Target, a cupin type-2 domain-containing protein from Aquificaceae: MKVNLLKVPFDESRTRHTLAYDSKEARLVVFSMPPGSEVPPHTSPSRVLLYCAKGSGEFLKGKDWIAVEEGDVVACEPLEPHGMKASTPMIVVATIAPAP

Starting minibinder, 74 residues: QIFTEEDLFAELDELFGGDEDATELARERFGENPEVLERFLATKNASGFPVLDLLEIFAAEGGMDEILNAAEAN

Folding the sequences together gives this model.
Amino acid sequence: MKVNLLKVPFDESRTRHTLAYDSKEARLVVFSMPPGSEVPPHTSPSRVLLYCAKGSGEFLKGKDWIAVEEGDVVACEPLEPHGMKASTPMIVVATIAPAP
Amino acid sequence: QIFTEEDLFAELDELFGGDEDATELARERFGENPEVLERFLATKNASGFPVLDLLEIFAAEGGMDEILNAAEAN
Repeated sequence: MKVNLLKVPFDESRTRHTLAYDSKEARLVVFSMPPGSEVPPHTSPSRVLLYCAKGSGEFLKGKDWIAVEEGDVVACEPLEPHGMKASTPMIVVATIAPAP
Repeated sequence: QIFTEEDLFAELDELFGGDEDATELARERFGENPEVLERFLATKNASGFPVLDLLEIFAAEGGMDEILNAAEAN
């Protein structure tokens, strides 16, 4: 299966997700975030890797908001707080392992 | 505040039914008129964040994916 993660629907009014791949071992989700939008601090029972595929902003890892730009990856442990803030229009590819 | 999927479930339960299964109730209401439900949830907040945004997060990272996929299929 092939998916172009940069050609996902984009809603300028709010953050949306697109399910790009789903299996027992891994789920791949694309968040499309308008500038100034946030995904608030939250936890997941799975490991979550956040990849800034386009744009720039910040990713939360634990208690630290980390500035990110295109190409950056931040890996969060199970139950570790994570979140996102978009400074520009931002596309974030989240790898979730195992799938919930 | 750090949100969990349980926080989302509590908000959905309060919005849709008290003692009812909020996941099943949301699925039913999404199936009937998903655009209206989406706009309704976008106007409701949990600790300053729209409930629709929490639903988006936990549909992606939790077990709520079935609700959103069913709504998009309609």

The site on the target combines strands and loops. The strands carry the basic R16 and R27, the histidines H17 and H82, the acidic E38 and the nonpolar V29, F31, V39 and I96. The loops supply R14, T15, L79, P100 and a proline-rich stretch from P40 to P45 that includes H42. Every structure and binding outcome described here comes from computation rather than experiment.

Changes always refer to binder residues. Each design is made from, and compared with, the parent sequence, meaning the best design up to that point.

## Design 1

F49→N + F58→W + E61→Y is expected to weaken the complex with the target. A binder loop loses an aromatic ring and helix 4 gains bulk. Neither this design nor the starting one can be placed reliably on the target, so contacts cannot explain the result.

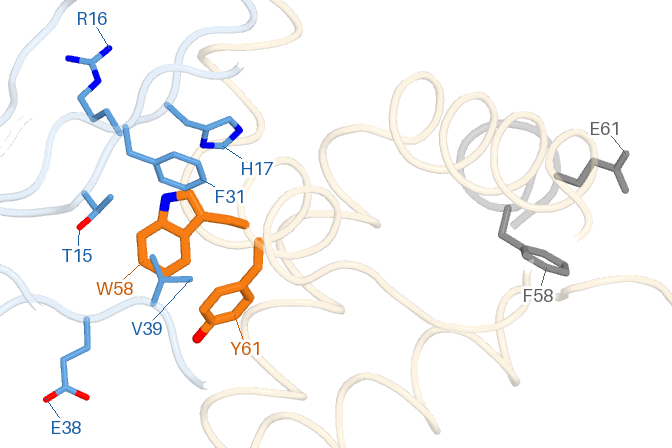
E61→Y and F58→W near target H17, F31 and V39, with the old binder laid onto the new pose, old side chains gray, new ones orange and target residues blue. Throughout, dashed lines are the polar contacts of just the one model drawn; the description keeps to bonds found in a majority of the models.

## Design 2

For E38→Y + F49→V + E56→T + I57→M, the computed verdict is a loss. The binder gives up acidic groups in helices 3 and 4, and its position on the target remains uncertain.

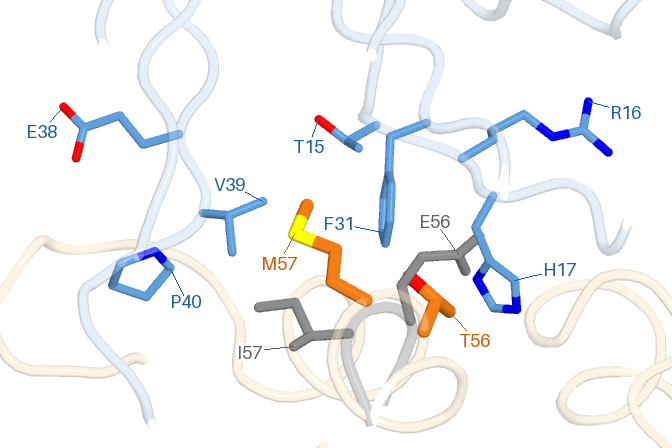
I57→M and E56→T beside target R16, H17, V39 and P40.

## Design 3

When I2→A + D53→L + L54→M goes into the binder, predicted affinity falls. Helix 4 trades a charge for more nonpolar surface, but no dependable binding mode emerges.

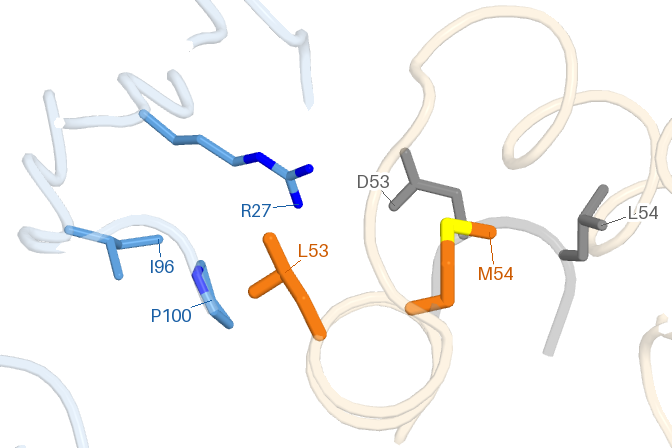
D53→L and L54→M with target R27, I96 and P100, the old binder overlaid on the new pose.

## Design 4

Against the target, Q1→E + L52→P + I57→V + A60→F is predicted to perform worse than the parent sequence. Helix 4 receives a proline and a large ring, though without a settled complex neither can be blamed.

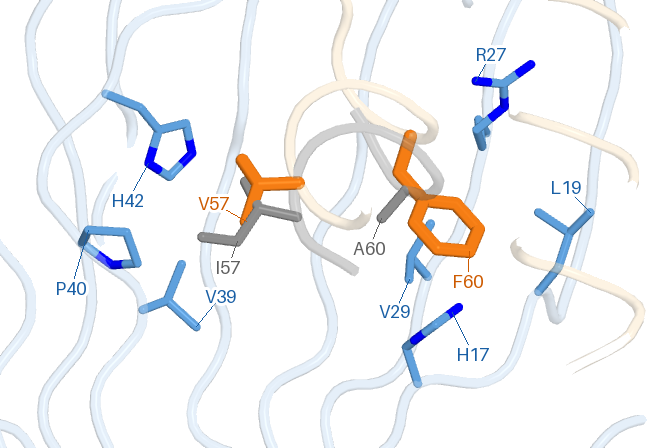
A60→F and I57→V among target H17, R27, V29, V39 and H42.

## Design 5

If the binder takes on E61→T + L68→Y + N69→E + A70→L, its engagement with the target is expected to be impaired. These changes, mostly in helix 5, leave the binding geometry unresolved.

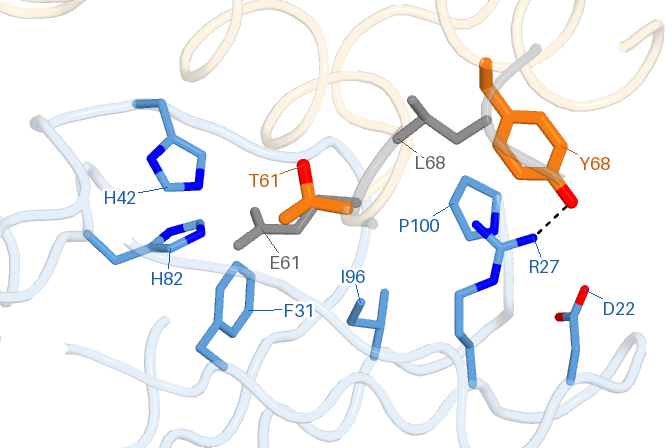
E61→T and L68→Y with target R27, H42, H82 and I96.

## Design 6

L52→I + E56→Q + E61→Q + L68→W is expected to weaken the complex. Turning two glutamates into neutral amides may suit an arginine-bearing site poorly, but there are no trustworthy contacts to confirm this. The starting design remains the parent sequence.

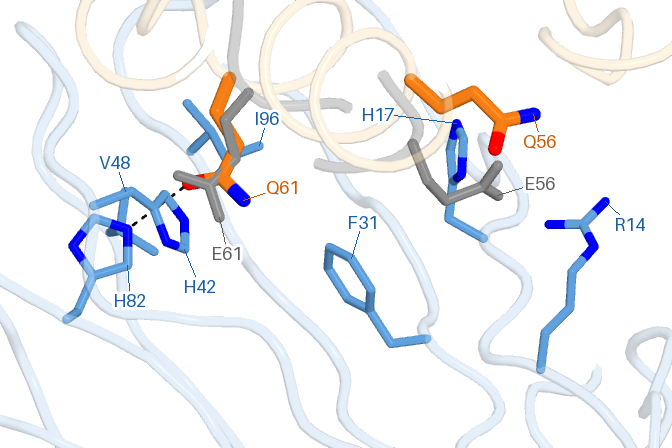
E61→Q and E56→Q near target R14, H17, H42 and H82.

## Design 7

For G31→R + G62→Y + L68→Y, the computed verdict is a large gain, and the binder now adopts a well-defined position. In helix 4, Y62 lies against target P45 and P100 and hydrogen bonds to the backbone of target T43. Tyrosine suits such a spot, offering a flat face to proline rings and a hydroxyl to exposed backbone. In helix 5, Y68 hydrogen bonds to target R14 and R16, while R31 in helix 2 makes no lasting contact.

The tyrosines are the likely contributors, although no change is isolated, and L68→Y was not enough in the setting of design 5. All three changes are carried forward.

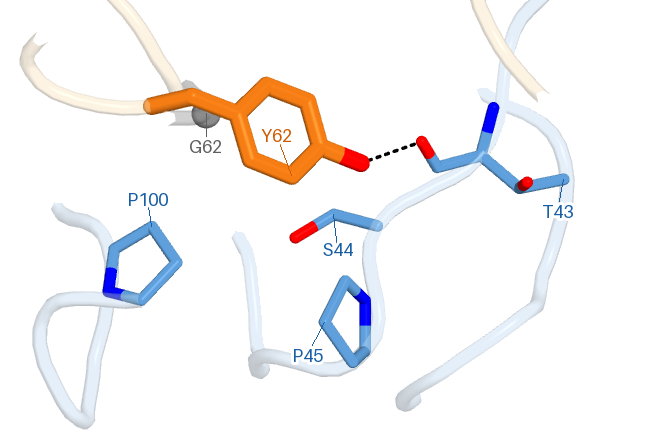
G62→Y beside target T43, S44, P45 and P100.

## Design 8

When F49→V + E56→K + Y62→E goes into the binder, predicted affinity falls sharply. In the parent sequence, E56 of helix 4 forms a salt bridge with target R14, rests against target R16 and H17, and hydrogen bonds with that histidine and its backbone. Lysine reaches the backbone of target T15 instead and brings a positive charge close to target R14, a probable source of repulsion. Binder E62 keeps only target P45, and V49 keeps target P40 while losing target E38, so the cost may be shared.

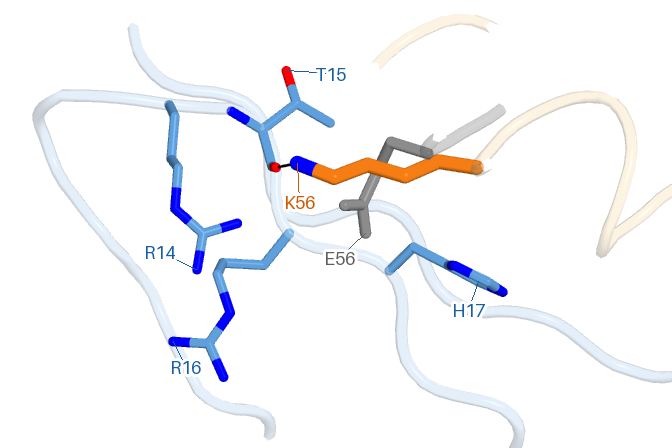
E56→K beside target R14, T15, R16 and H17.

## Design 9

Against the target, T43→S + E61→H + D65→E is predicted to perform far worse than the parent sequence. E61 in helix 4 hydrogen bonds to target H42 and H82, a pairing well suited to a carboxylate with two accepting oxygens. Histidine loses both partners and bonds to target S44 and R27. In helix 3, S43 exchanges packing against target H42 for a bond to the backbone of target P41, and in helix 5, E65 lacks the aspartate's salt bridge to target R27. Releasing the histidine pair is one plausible cause among these.

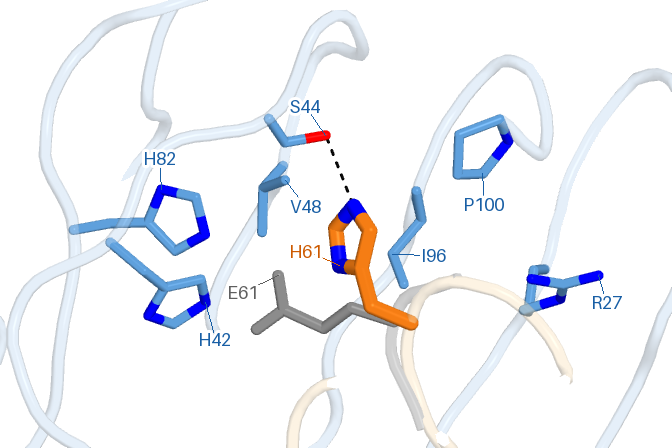
E61→H among target R27, H42, S44, H82 and I96.

## Design 10

If the binder takes on R29→Y + A59→S, its engagement is expected to be enhanced. Position 29 in helix 2 has no stable target contact before or after. Position 59 in helix 4 bonds to target R27 through its backbone either way, and binder D65 loses a hydrogen bond to target H17. The contacts do not explain the gain. Both changes join the parent sequence.

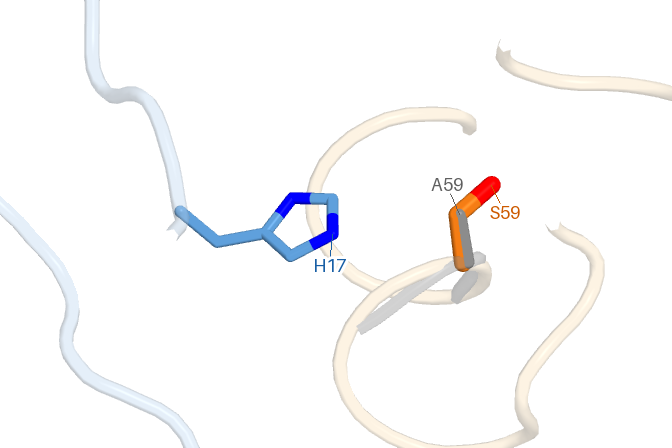
A59→S with target H17.

## Design 11

D7→R + L12→V + T43→V is expected to weaken the complex. The two helix 1 positions hold no steady contact with the target. V43 has nearly the shape of threonine and still touches target H42, while binder E56 stops packing against target H17. The missing hydroxyl or altered packing within the binder could be responsible.

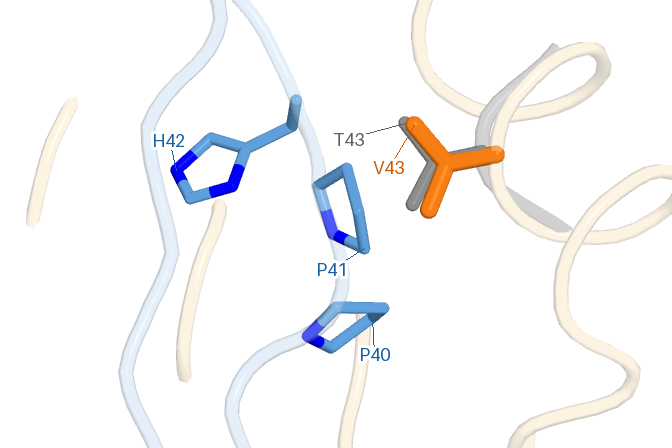
Binder T43→V beside target P40, P41 and H42.

## Design 12

For L12→V + T43→V + A70→L, the computed verdict is a loss. Binder V43 now touches target P40 as well as H42, and binder positions 12 and 70 remain outside the interface. Sharing L12→V + T43→V with design 11 casts suspicion on that pair without separating its members.

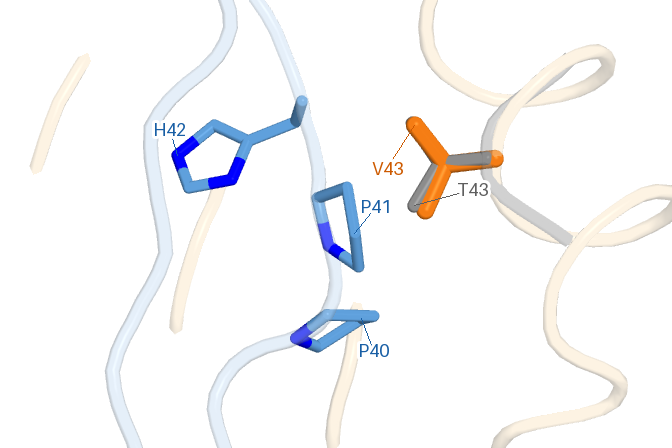
Binder T43→V with the target loop residues P40, P41 and H42.

## Design 13

When R39→Q + F49→I + L54→F goes into the binder, predicted affinity falls. Q39 in helix 3 still hydrogen bonds to target T43, but the loop residue I49 loses target E38, and F54 in helix 4 gives up the leucine's contact with target P40. Nearby, binder I57 leaves target H42 and picks up target T15, F58 meets target V39 and P40, and S59 loses its bond to target R27. This suggests that helix 4 settles into a less favorable seat.

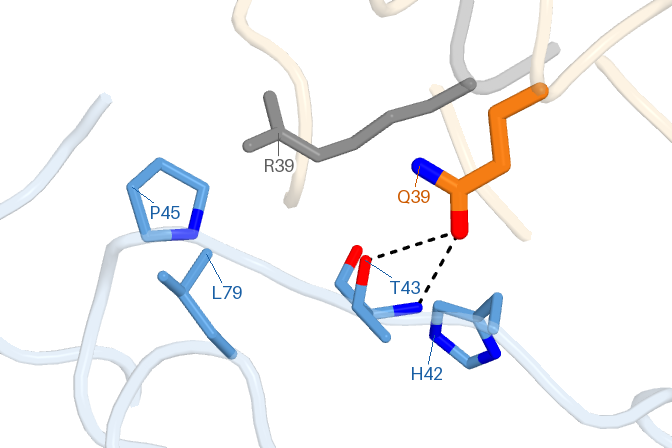
R39→Q near target H42, T43, P45 and L79.

## Design 14

Against the target, E56→A + A60→M + E61→W is predicted to perform far worse than the parent sequence, and the binder can no longer be placed with confidence. In the parent, E56 pairs with target R14 and R16, A60 fits against target H17 and F31, and E61 bonds to target H42 and H82. Removing both carboxylates while adding bulk probably spoils this whole face of helix 4.

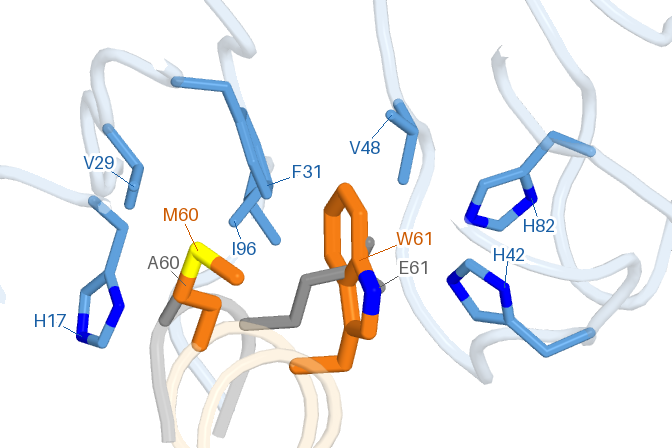
E61→W and A60→M among target H17, F31, H42 and H82.

## Design 15

If the binder takes on S47→A + A60→I, its engagement is expected to be greatly impaired. I60 keeps the alanine's contacts and adds target V29, while A47 in helix 3 only grazes target P40, against which serine packed. Binder E61 and Y62 gain contacts, but L52 and D53 release target R14, and R39 loses its bond to target T43. The branched isoleucine may wedge helix 4 out of position, although the change at 47 could also contribute.

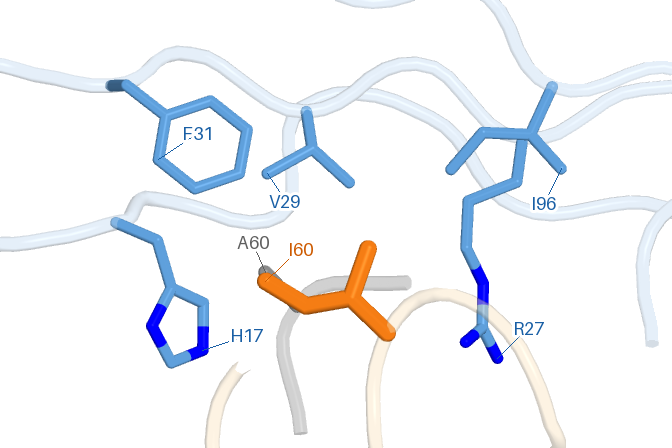
A60→I among target H17, R27, V29, F31 and I96.

## Design 16

L25→K + E66→D + A71→L + N74→R is expected to strengthen the complex. These positions lie in helix 2, helix 5 and the binder's tail, and none touches the target consistently before or after. Binder E56 even loses its packing against target H17, and Y62 its bond to the backbone of target T43. The benefit may be indirect, since the contacts do not account for it. All four changes are carried forward.

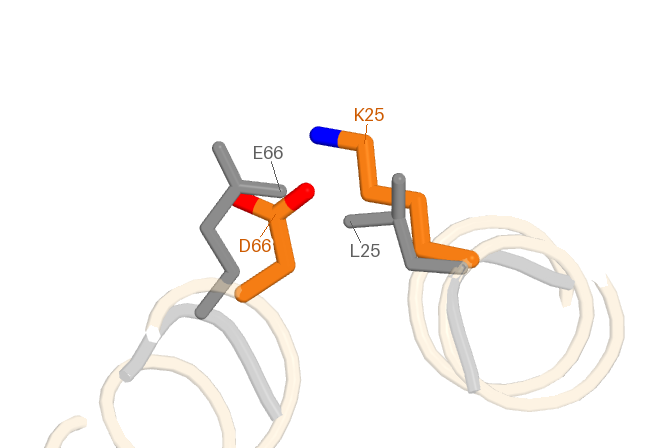
L25→K and E66→D, with no target residue close enough to be drawn.

## Design 17

For E56→D + I57→L + A60→L + Y68→R, the computed verdict is a loss. Aspartate keeps the charge and still bonds to target H17, but loses the salt bridges to target R14 and R16, presumably because it is one carbon shorter. R68 abandons the tyrosine's contacts with target R16 and H17, as might be expected of a cation near a basic patch. Binder L57 adds target P40 and L60 adds target V29, yet this extra packing apparently fails to compensate.

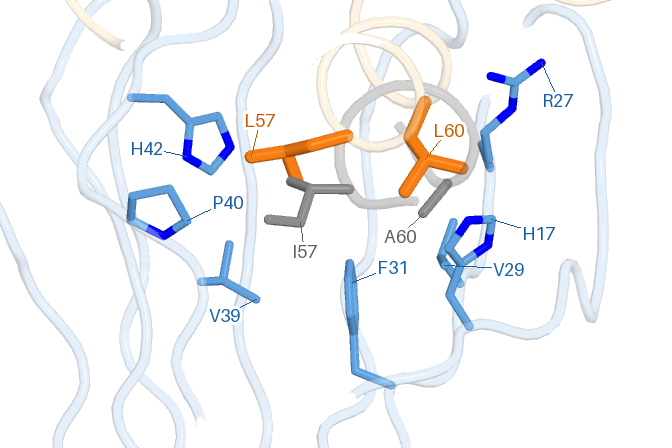
A60→L and I57→L among target H17, V29, F31, V39, P40 and H42.

## Design 18

When L52→Y + E56→L goes into the binder, predicted affinity falls steeply. Y52 in helix 4 stays against target R14 and adds a hydrogen bond to it. L56 merely touches target H17, with none of the glutamate's salt bridges or hydrogen bonds. Binder Y62 and D65 gain polar contacts, but D53 loses target R14 and A60 loses target F31. Removal of the carboxylate at 56 is the likelier cause.

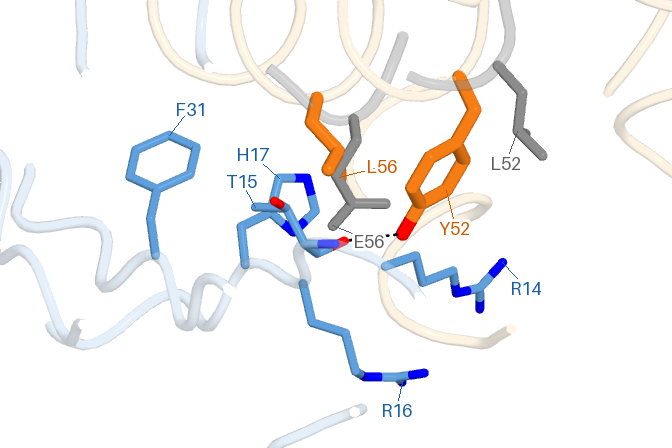
E56→L and L52→Y beside target R14, R16, H17 and F31.

## Design 19

Against the target, I57→Y + Y68→K is predicted to perform worse than the parent sequence. Binder I57 nestles against target V39 and H42. The longer tyrosine keeps the valine and reaches target T15, P40 and the E38 backbone, but leaves the histidine. K68 bonds to target H17 in place of R16. Binder E61 also loses target H82, and E72 its salt bridge to target R16, so the new contacts seem to displace more useful ones.

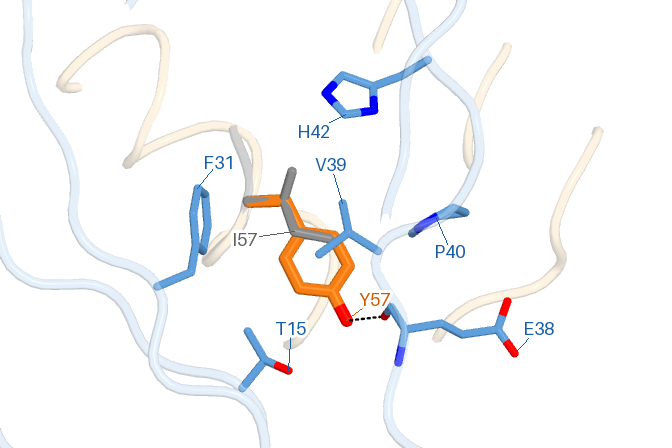
I57→Y among target T15, E38, V39, P40 and H42.

## The resulting binder

Design 16 is the best overall and is predicted to bind far better than the start. It carries L25→K + R29→Y + G31→R + A59→S + G62→Y + E66→D + L68→Y + A71→L + N74→R.

Its sequence is: QIFTEEDLFAELDELFGGDEDATEKAREYFRENPEVLERFLATKNASGFPVLDLLEIFSAEYGMDDIYNALEAR

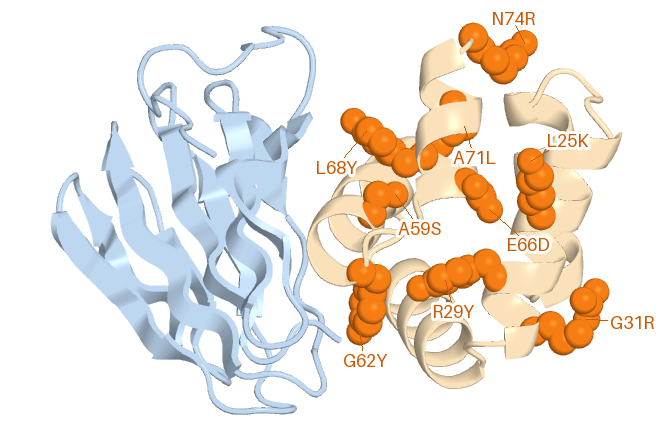
The whole final complex, with the target pale blue, the binder pale orange and side chains that differ from the start as orange spheres.

## What the target favors

The predictions favor an interface built on binder helix 4, with acidic side chains facing the target's arginines and histidines. Glutamate at 56 reaches target R14, R16 and H17, supported by binder D53 and, from helix 5, E72. Glutamate at 61 links target H42 and H82. Between the two, isoleucine at 57 fits target V39 and H42, and a small alanine at 60 fits target H17 and F31, while the backbone at 59 and 60 bonds to target R27.

Around this core, the favored binder has tyrosine at 62 for target P45 and P100, and tyrosine at 68 for target R16 and H17. Binder R39, T43, S47, F49 and L54 line the proline-rich loop, and L52 rests against target R14.

The predictions argue against shortening, neutralizing or reversing the acid at binder position 56, replacing E61, enlarging A60, putting a ring at 54 or 57, or placing a positive charge at 68. Designs that replace binder T43, F49 or Y62 also fare worse. Because the changes come in groups, each preference is an inference. Taken together, they favor preserving the polar network of helix 4 over adding nonpolar bulk at its expense.